Interviewer: The target is a transcriptional regulator from Chromatiaceae, with this sequence: MNRTAVIRVERGRDAALSDLRARFLMAWKTGNYQGEVFVFESPKALFQVLTPERWELIECLHGVGALDAAALAAALRREGQYVDADCQALLEAGLIERDGVGRWCVPFAEIRADFALRGAA

The starting minibinder is: LKELLKKPAKDMTLNEAIELYNEIQKIQRMPRFTKEQFELIKEILIALAGFLYPDPKEAKEFIEEVKNYPLEELEKFFKEKYGFDLDIN

The predicted pose of the binder on its target:
């Protein structure tokens, strides 16, 4: 079954905890896959991890498929050391993985980003 | 994963709780899962009860609900929901 990811921004710790509690309870109640979630505490925190260059890297891997480090750097037309650093940051964020032969890959068939700037509740 | 399950809920960070949620999701994406995987889901929920329910009474009630969910009720649930028996392999 395909994996999916939702990137969310939840301002403040309490809002993020409330959202996660609801997700745990829905998973328990239904027994159904809801998708994996990645929560950031602010748009600033999100964009510090997902820079334009890093998002382009994700798009490349998602579109082309798994690539080793050299092939990825060549595809992006970037120096290898910068691509390696970005891959490590994205790995730590959980948005890319290594496959069984050590290539970088995007494990999600779909990545959705859903956040809003809200005024009054 | 096992280190996170030993941590008291009061000491758990948001990111650690998200990691545990995503572990449950990786199990639940499968069309069927083993008895061991189901017990892992229960273990995760019990470890997080204080995180999920700040009120200690509600947390205790949730822990008892999860602990007492018998395998036979799970088998009945999967048969009714998915039309197949729980895979115990």
């Amino acid at each position: 079954m395909n994996r999916t990811a939702v990137i969310r921004v939840e301002r403040g710790r309490d809002a993020a905890l409330s959202d996660l509690r609801a997700r745990f309870l829905m998973a328990w109640k239904t027994g159904n896959y809801q998708g994996e979630v990645f929560v950031f505490e602010s748009p600033k925190a999100l964009f510090q991890v997902l820079t334009p260059e890093r998002w382009e890297l994700i798009e490349c891997l998602h579109g082309v498929g798994a690539l080793d480090a050299a092939a990825l750097a060549a595809a992006l037309r970037r120096e290898g050391q910068y691509v390696d650093a970005d891959c490590q940051a994205l790995l730590e964020a959980g948005l890319i993985e290594r496959d069984g032969v050590g290539r970088w890959c995007v494990p999600f068939a779909e990545i959705r980003a859903d956040f809003a700037l809200r005024g009054a509740a | 994963l096992k280190e996170l399950l030993k941590k008291p809920a009061k000491d758990m960070t948001l990111n650690e709780a998200i990691e545990l949620y995503n572990e449950i999701q990786k199990i639940q994406r499968m069309p069927r899962f083993t008895k061991e995987q189901f017990e892992l889901i229960k273990e995760i929920l019990i470890a997080l009860a204080g995180f999920l329910y700040p009120d200690p009474k509600e947390a205790k009630e949730f822990i008892e609900e999860v602990k007492n969910y018998p395998l036979e009720e799970l088998e009945k649930f999967f048969k009714e929901k998915y039309g197949f028996d729980l895979d115990i392999n």

Designer: All structures and changes in binding here are computed predictions, not measurements.

Interviewer: True or false: editing binder Phe51 to Tyr costs some predicted binding.

Designer: True, binding is predicted to fall, so the starting design remains the incumbent, the best so far. Phe51, in binder helix 3, rests against target Leu17 and Leu20, while Tyr keeps only Leu17. Other contacts go too, including binder Phe38 with target Trp28. The added hydroxyl probably suits these nonpolar leucines poorly.

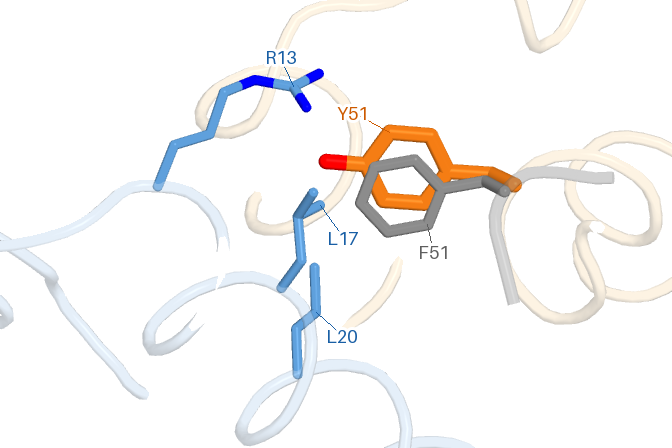
Binder Phe51 to Tyr, with the old side chain gray, the new one orange, and target Arg13, Leu17 and Leu20 blue. Each close-up shows one of several predicted models, with close polar atoms joined by dashes; only those that persist from model to model count as bonds in the text.

Interviewer: Does binder Asn22 to Leu compromise binding relative to the incumbent?

Designer: No, it's a predicted improvement and becomes the incumbent. This helix 2 position still touches target Glu36, though it gives up a hydrogen bond to the backbone of target Val37. Meanwhile binder Arg29 gains a salt bridge with Glu36, and binder Lys26 no longer sits near the similarly charged target Arg3. Better charge pairing nearby may outweigh the lost bond.

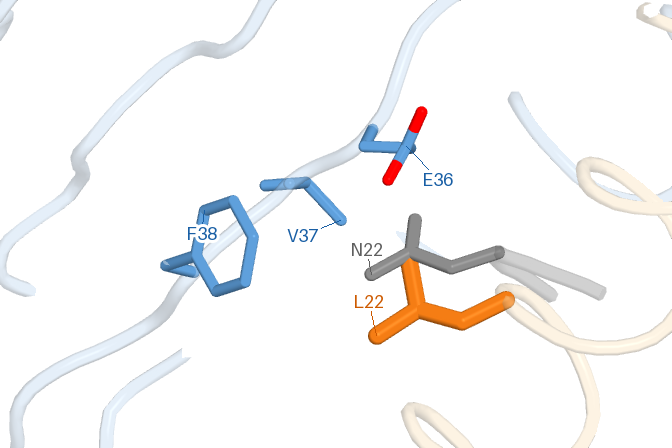
Binder Asn22 to Leu, with target Glu36, Val37 and Phe38.

Interviewer: Does pairing binder Leu22 to Arg with Val66 to His do anything to binding?

Designer: Yes, it greatly weakens predicted binding. In the incumbent, Leu22 meets target Glu36, and Val66, in helix 4, meets target Trp28. The variant cannot be placed reliably on the target, so its contacts are unknown, and neither edit can be blamed alone.

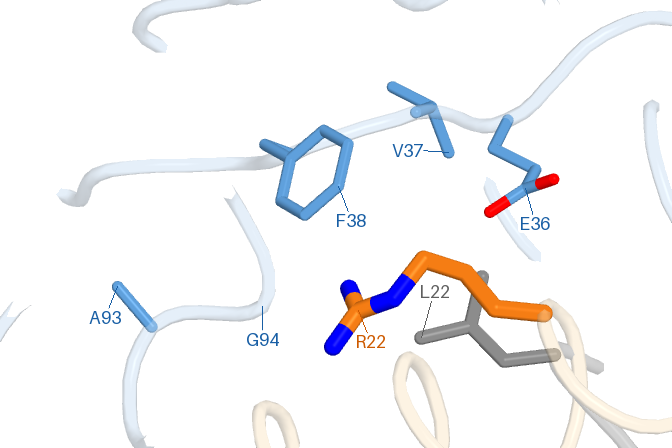
Binder Leu22 to Arg, with target Glu36, Val37 and Phe38.

Interviewer: Is binding lost with binder Leu52 to Tyr?

Designer: Yes, predicted binding declines sharply. Leu52, in helix 3, lies against target Arg21 and Phe24, and its backbone hydrogen bonds to that arginine. No dependable arrangement emerges with Tyr, whose ring may be too large for the space.

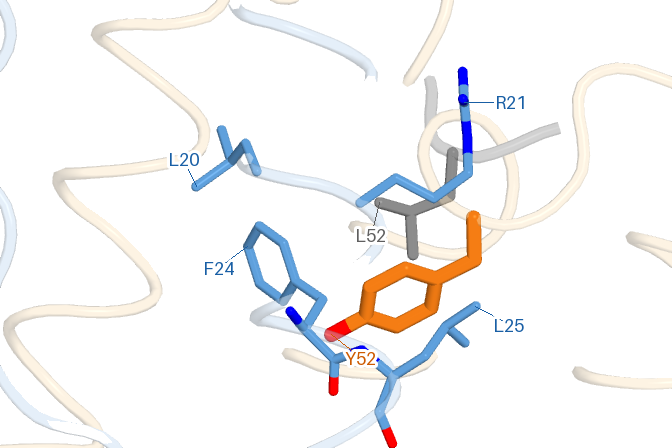
Binder Leu52 to Tyr, laid onto the earlier design's pose, with target Leu20, Arg21, Phe24 and Leu25.

Interviewer: Does the design with binder Glu65 to Lys lose or gain affinity against the incumbent?

Designer: It loses a great deal of predicted affinity. Glu65, in helix 4, hydrogen bonds to target Trp28. A carboxylate can accept a bond from the tryptophan ring's NH, whereas lysine cannot. That is a plausible cause, though the variant's position on the target is uncertain.

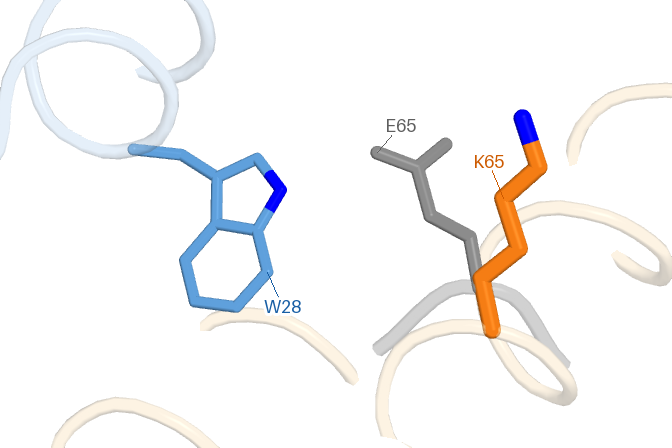
Binder Glu65 to Lys, laid onto the earlier design's pose, with target Trp28.

Interviewer: True or false: binder Leu22 to Gln together with Leu52 to Tyr costs binding.

Designer: True, the predicted loss is large. The incumbent's leucines touch target Glu36 and target Arg21 and Phe24, respectively, and their replacements yield no trustworthy complex. Tyr52 is already very damaging alone, so this says little about Gln22.

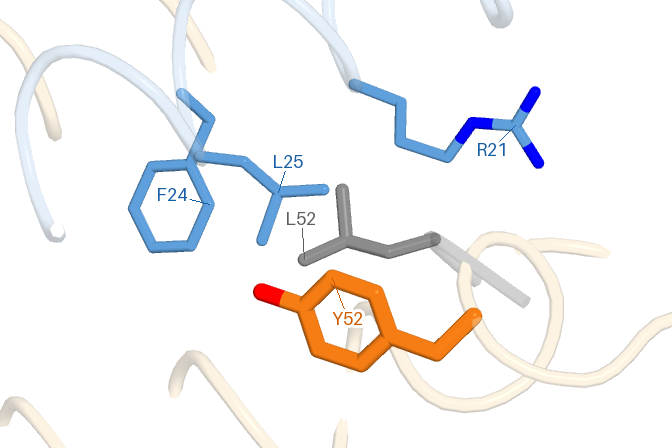
Binder Leu52 to Tyr, with target Arg21, Phe24 and Leu25.

Interviewer: Does binder Tyr21 to Trp compromise binding?

Designer: Yes, severely, according to the prediction. From helix 2, Tyr21 touches target Leu20, Arg23, Phe24 and Val37 and hydrogen bonds to the backbone of target Gly35. Trp is bulkier and lacks the hydroxyl, so it may spoil both fit and bond, but its contacts cannot be assigned.

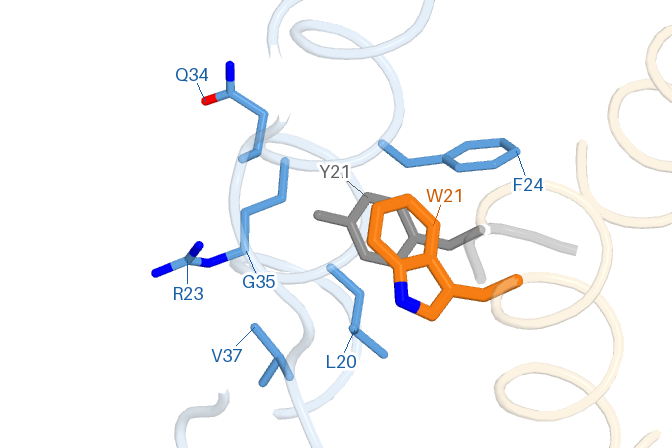
Binder Tyr21 to Trp, with target Leu20, Arg23, Phe24, Gly35 and Val37.

Interviewer: Does binder Leu48 to Lys affect binding at all?

Designer: Yes, modelled binding is much weaker. Leu48, in helix 3, sits against target Phe24, and the variant has no clear placement. Burying a charge beside that nonpolar ring would probably be costly.

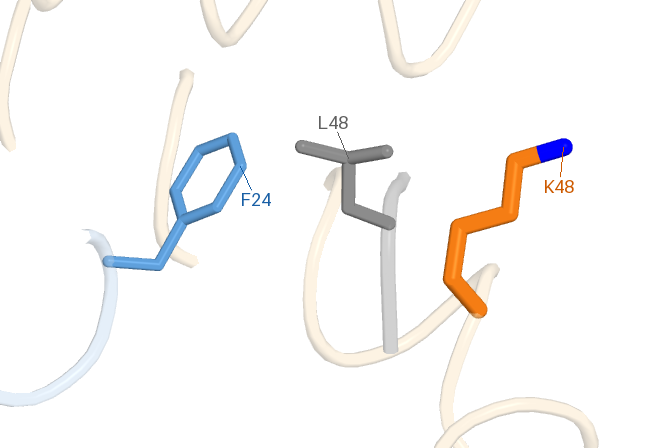
Binder Leu48 to Lys, laid onto the earlier design's pose, with target Phe24.

Interviewer: Is binding lost with binder Leu14 to Ile plus Ile18 to Val?

Designer: No, predicted binding rises, and both helix 2 edits join Leu22 in the incumbent. Ile14 keeps the contact with target Ala16 and adds target Leu17, while Val18 retains target Leu20 and Val39. The backbone of binder Met12 also gains a hydrogen bond to target Arg13. The reshaped nonpolar surface may fit better, but the credit belongs to the pair.

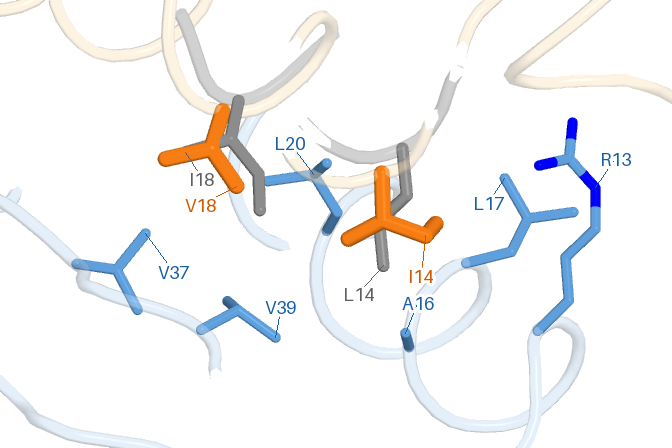
Binder Leu14 to Ile and Ile18 to Val, with target Arg13, Ala16, Leu17, Leu20 and Val39.

Interviewer: Tell me whether binder Ala17 to Leu loses or gains affinity.

Designer: It gains predicted affinity and is carried forward. Ala17, in helix 2, only grazes target Leu20 and Phe24, whereas the longer side chain settles against target Leu20, probably filling spare room. The binder's own Leu20 now meets target Phe24, and the backbone hydrogen bond to target Arg21 passes from binder Leu52 to Phe51.

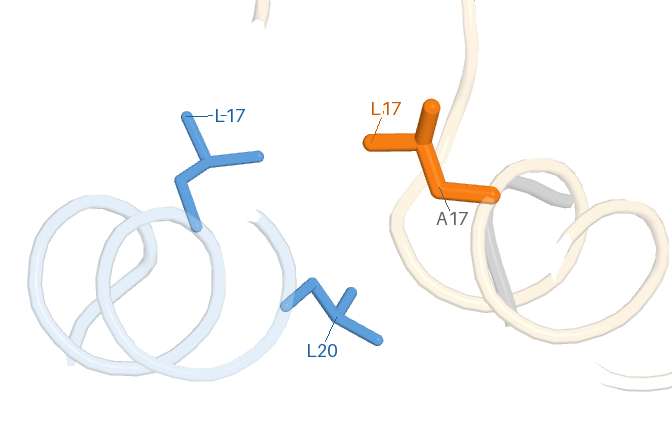
Binder Ala17 to Leu, with target Leu17 and Leu20.

Interviewer: True or false: binder Leu17 to Glu costs binding.

Designer: True, much of the predicted binding is lost. The leucine covers target Leu20, and with Glu no reliable complex appears. Together with the alanine comparison, this suggests that the site rewards nonpolar bulk and resists a buried charge.

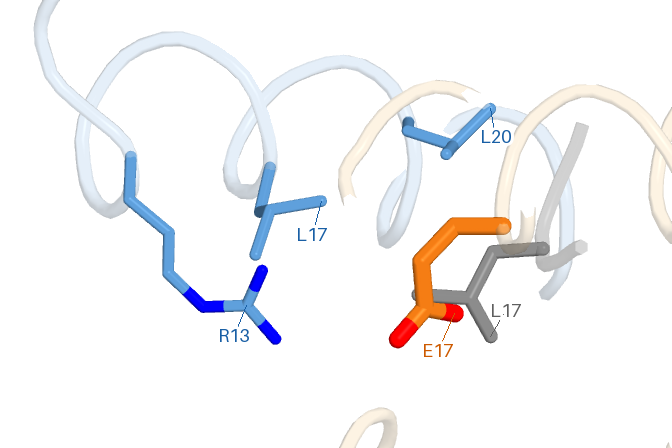
Binder Leu17 to Glu, with target Arg13, Leu17 and Leu20.

Interviewer: Does binder Leu52 to Ala compromise binding relative to the incumbent?

Designer: Yes, predicted binding suffers badly. Leu52 spans target Arg21, Phe24 and Leu25, but Ala reaches only Leu25. Since the larger Tyr also fares poorly, this position seems to need a nonpolar side chain of about leucine's size.

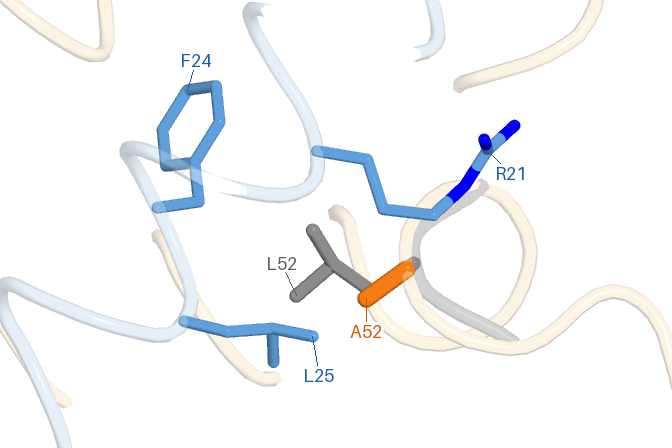
Binder Leu52 to Ala, with target Arg21, Phe24 and Leu25.

Interviewer: Does binder Asn15 to Gly do anything to binding?

Designer: Not really, it's predicted to be about neutral, and the incumbent keeps Asn. This helix 2 residue only brushes target Val39, and Gly makes no consistent contact, so there is apparently little to lose.

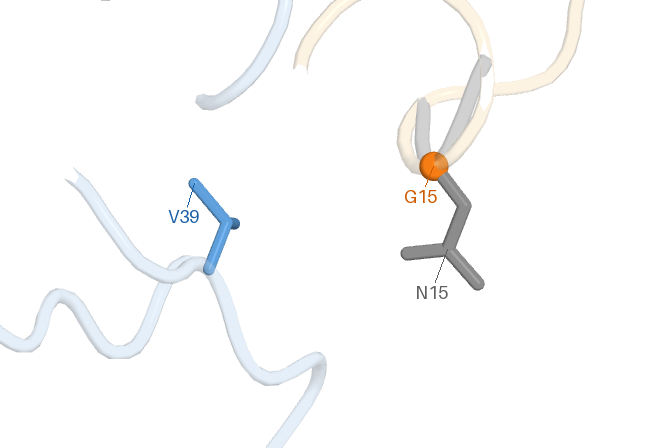
Binder Asn15 to Gly, with target Val39.

Interviewer: Is binding lost with binder Gln25 to Ala?

Designer: Yes, computed binding drops steeply. Gln25, in helix 2, lies along target Tyr33 and Gln34 and hydrogen bonds to the backbone of target Gln34 and Gly35. Ala keeps none of this, and the binder shifts position. The glutamine's amide likely anchors the binder to this loop.

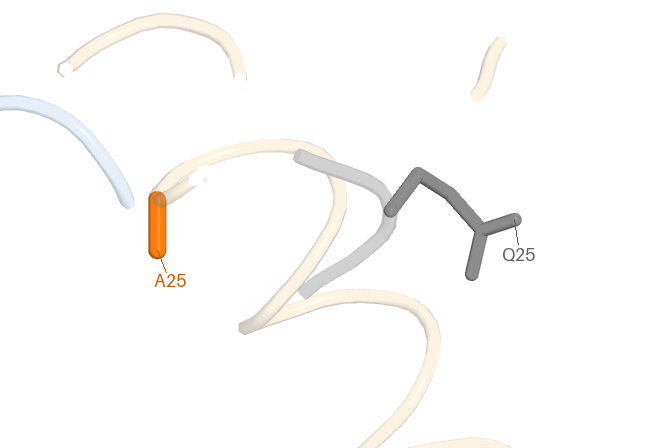
Binder Gln25 to Ala, with the old binder laid onto the new pose and no target residue close enough to draw.

Interviewer: Does binder Gln28 to Glu lose or gain affinity against the incumbent?

Designer: It loses predicted affinity by a wide margin. Gln28, in helix 2, hydrogen bonds to the backbone of target Ala27 and touches target Asn32 and Tyr33. Glu touches target Ala27, Gly31 and Asn32 without that bond, and binder Glu65 loses its bond to target Trp28. The likely problem is that a carboxylate cannot donate a hydrogen bond to a backbone carbonyl.

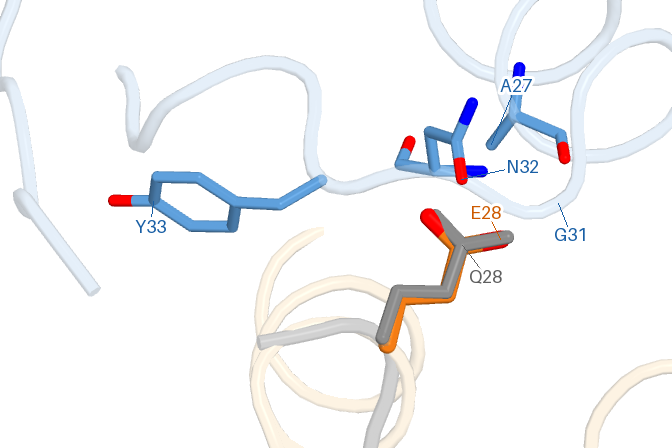
Binder Gln28 to Glu, with target Ala27, Gly31, Asn32 and Tyr33.

Interviewer: True or false: binder Met12 to Gln with Leu22 to Phe costs binding.

Designer: True, a large loss is predicted. Gln12, in a loop, keeps the backbone bond to target Arg13, and Phe22 still touches target Glu36. Binder Val18 loses target Val39, but the contacts don't explain so large a drop, and neither edit is tested alone.

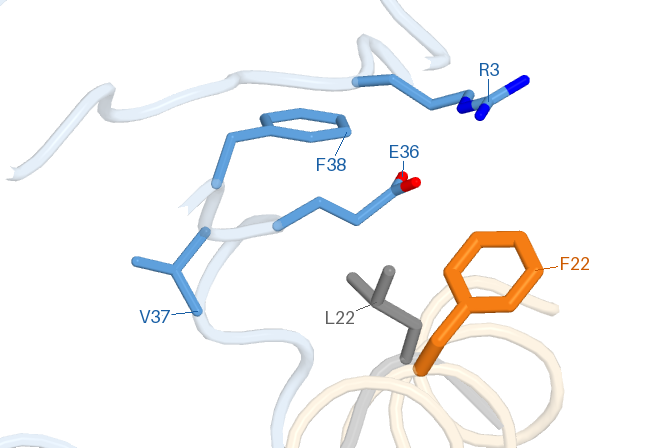
Binder Leu22 to Phe, with target Arg3, Glu36, Val37 and Phe38.

Interviewer: Do binder Leu22 to Glu and Pro54 to Asp together compromise binding?

Designer: Yes, predicted binding is weaker, so the incumbent stands. Glu22 restores the hydrogen bond to the backbone of target Val37 but puts a negative charge against target Glu36. Pro54, in a loop, skims target Arg21, while Asp has no lasting contact. Repulsion may contribute, though the effects of the two edits cannot be separated.

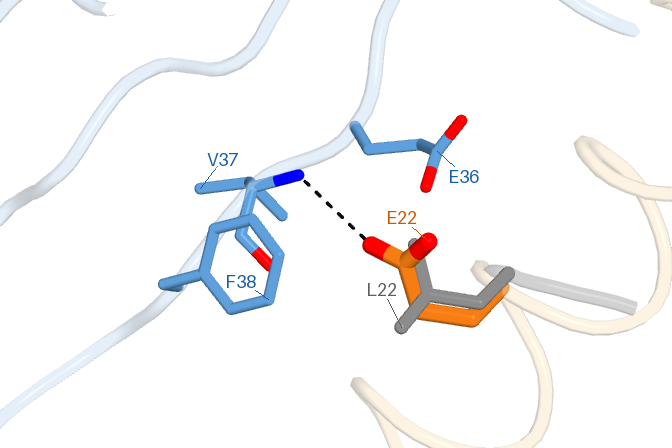
Binder Leu22 to Glu, with target Glu36, Val37 and Phe38.

Interviewer: Which design is best overall?

Designer: The one carrying Leu14 to Ile, Ala17 to Leu, Ile18 to Val and Asn22 to Leu, all in binder helix 2. It is predicted to bind far better than the start, with a confidently modelled interface. Its sequence is: LKELLKKPAKDMTINELVELYLEIQKIQRMPRFTKEQFELIKEILIALAGFLYPDPKEAKEFIEEVKNYPLEELEKFFKEKYGFDLDIN

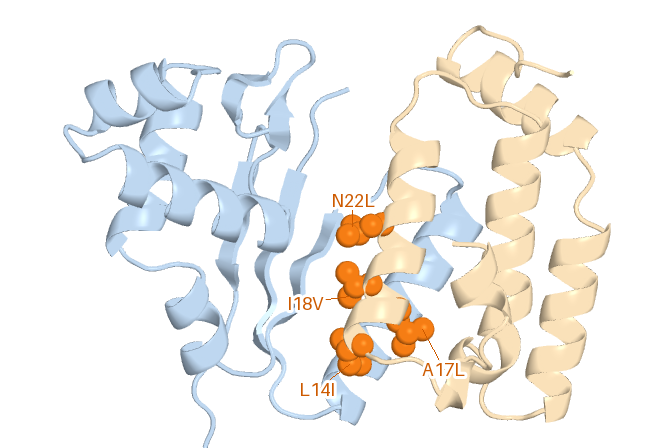
The whole final complex, with the target pale blue, the binder pale orange and the side chains that differ from the start as orange spheres.

Interviewer: What does this target want from a binder?

Designer: The predictions favor closely fitted nonpolar side chains along the target helix bearing Leu17, Leu20, Phe24 and Leu25. On the binder, that means Ile14 and Val18 as a pair, leucines at 17, 48 and 52, and Phe51. Binder Tyr21 combines ring packing with a hydrogen bond, and Leu is the best-supported choice at binder position 22, beside target Glu36.

They also favor specific polar partners: binder Gln25 and Gln28 for the target's backbone, and binder Glu65 for target Trp28, which is surrounded by binder Phe38, Lys42, Leu45, Phe62, Val66 and Tyr69.

On the binder, the predictions argue against charges at 17 and 48, a charge reversal at 65, Trp at 21, Tyr at 51 or 52, Ala at 25 or 52, and an acid in place of the amide at 28.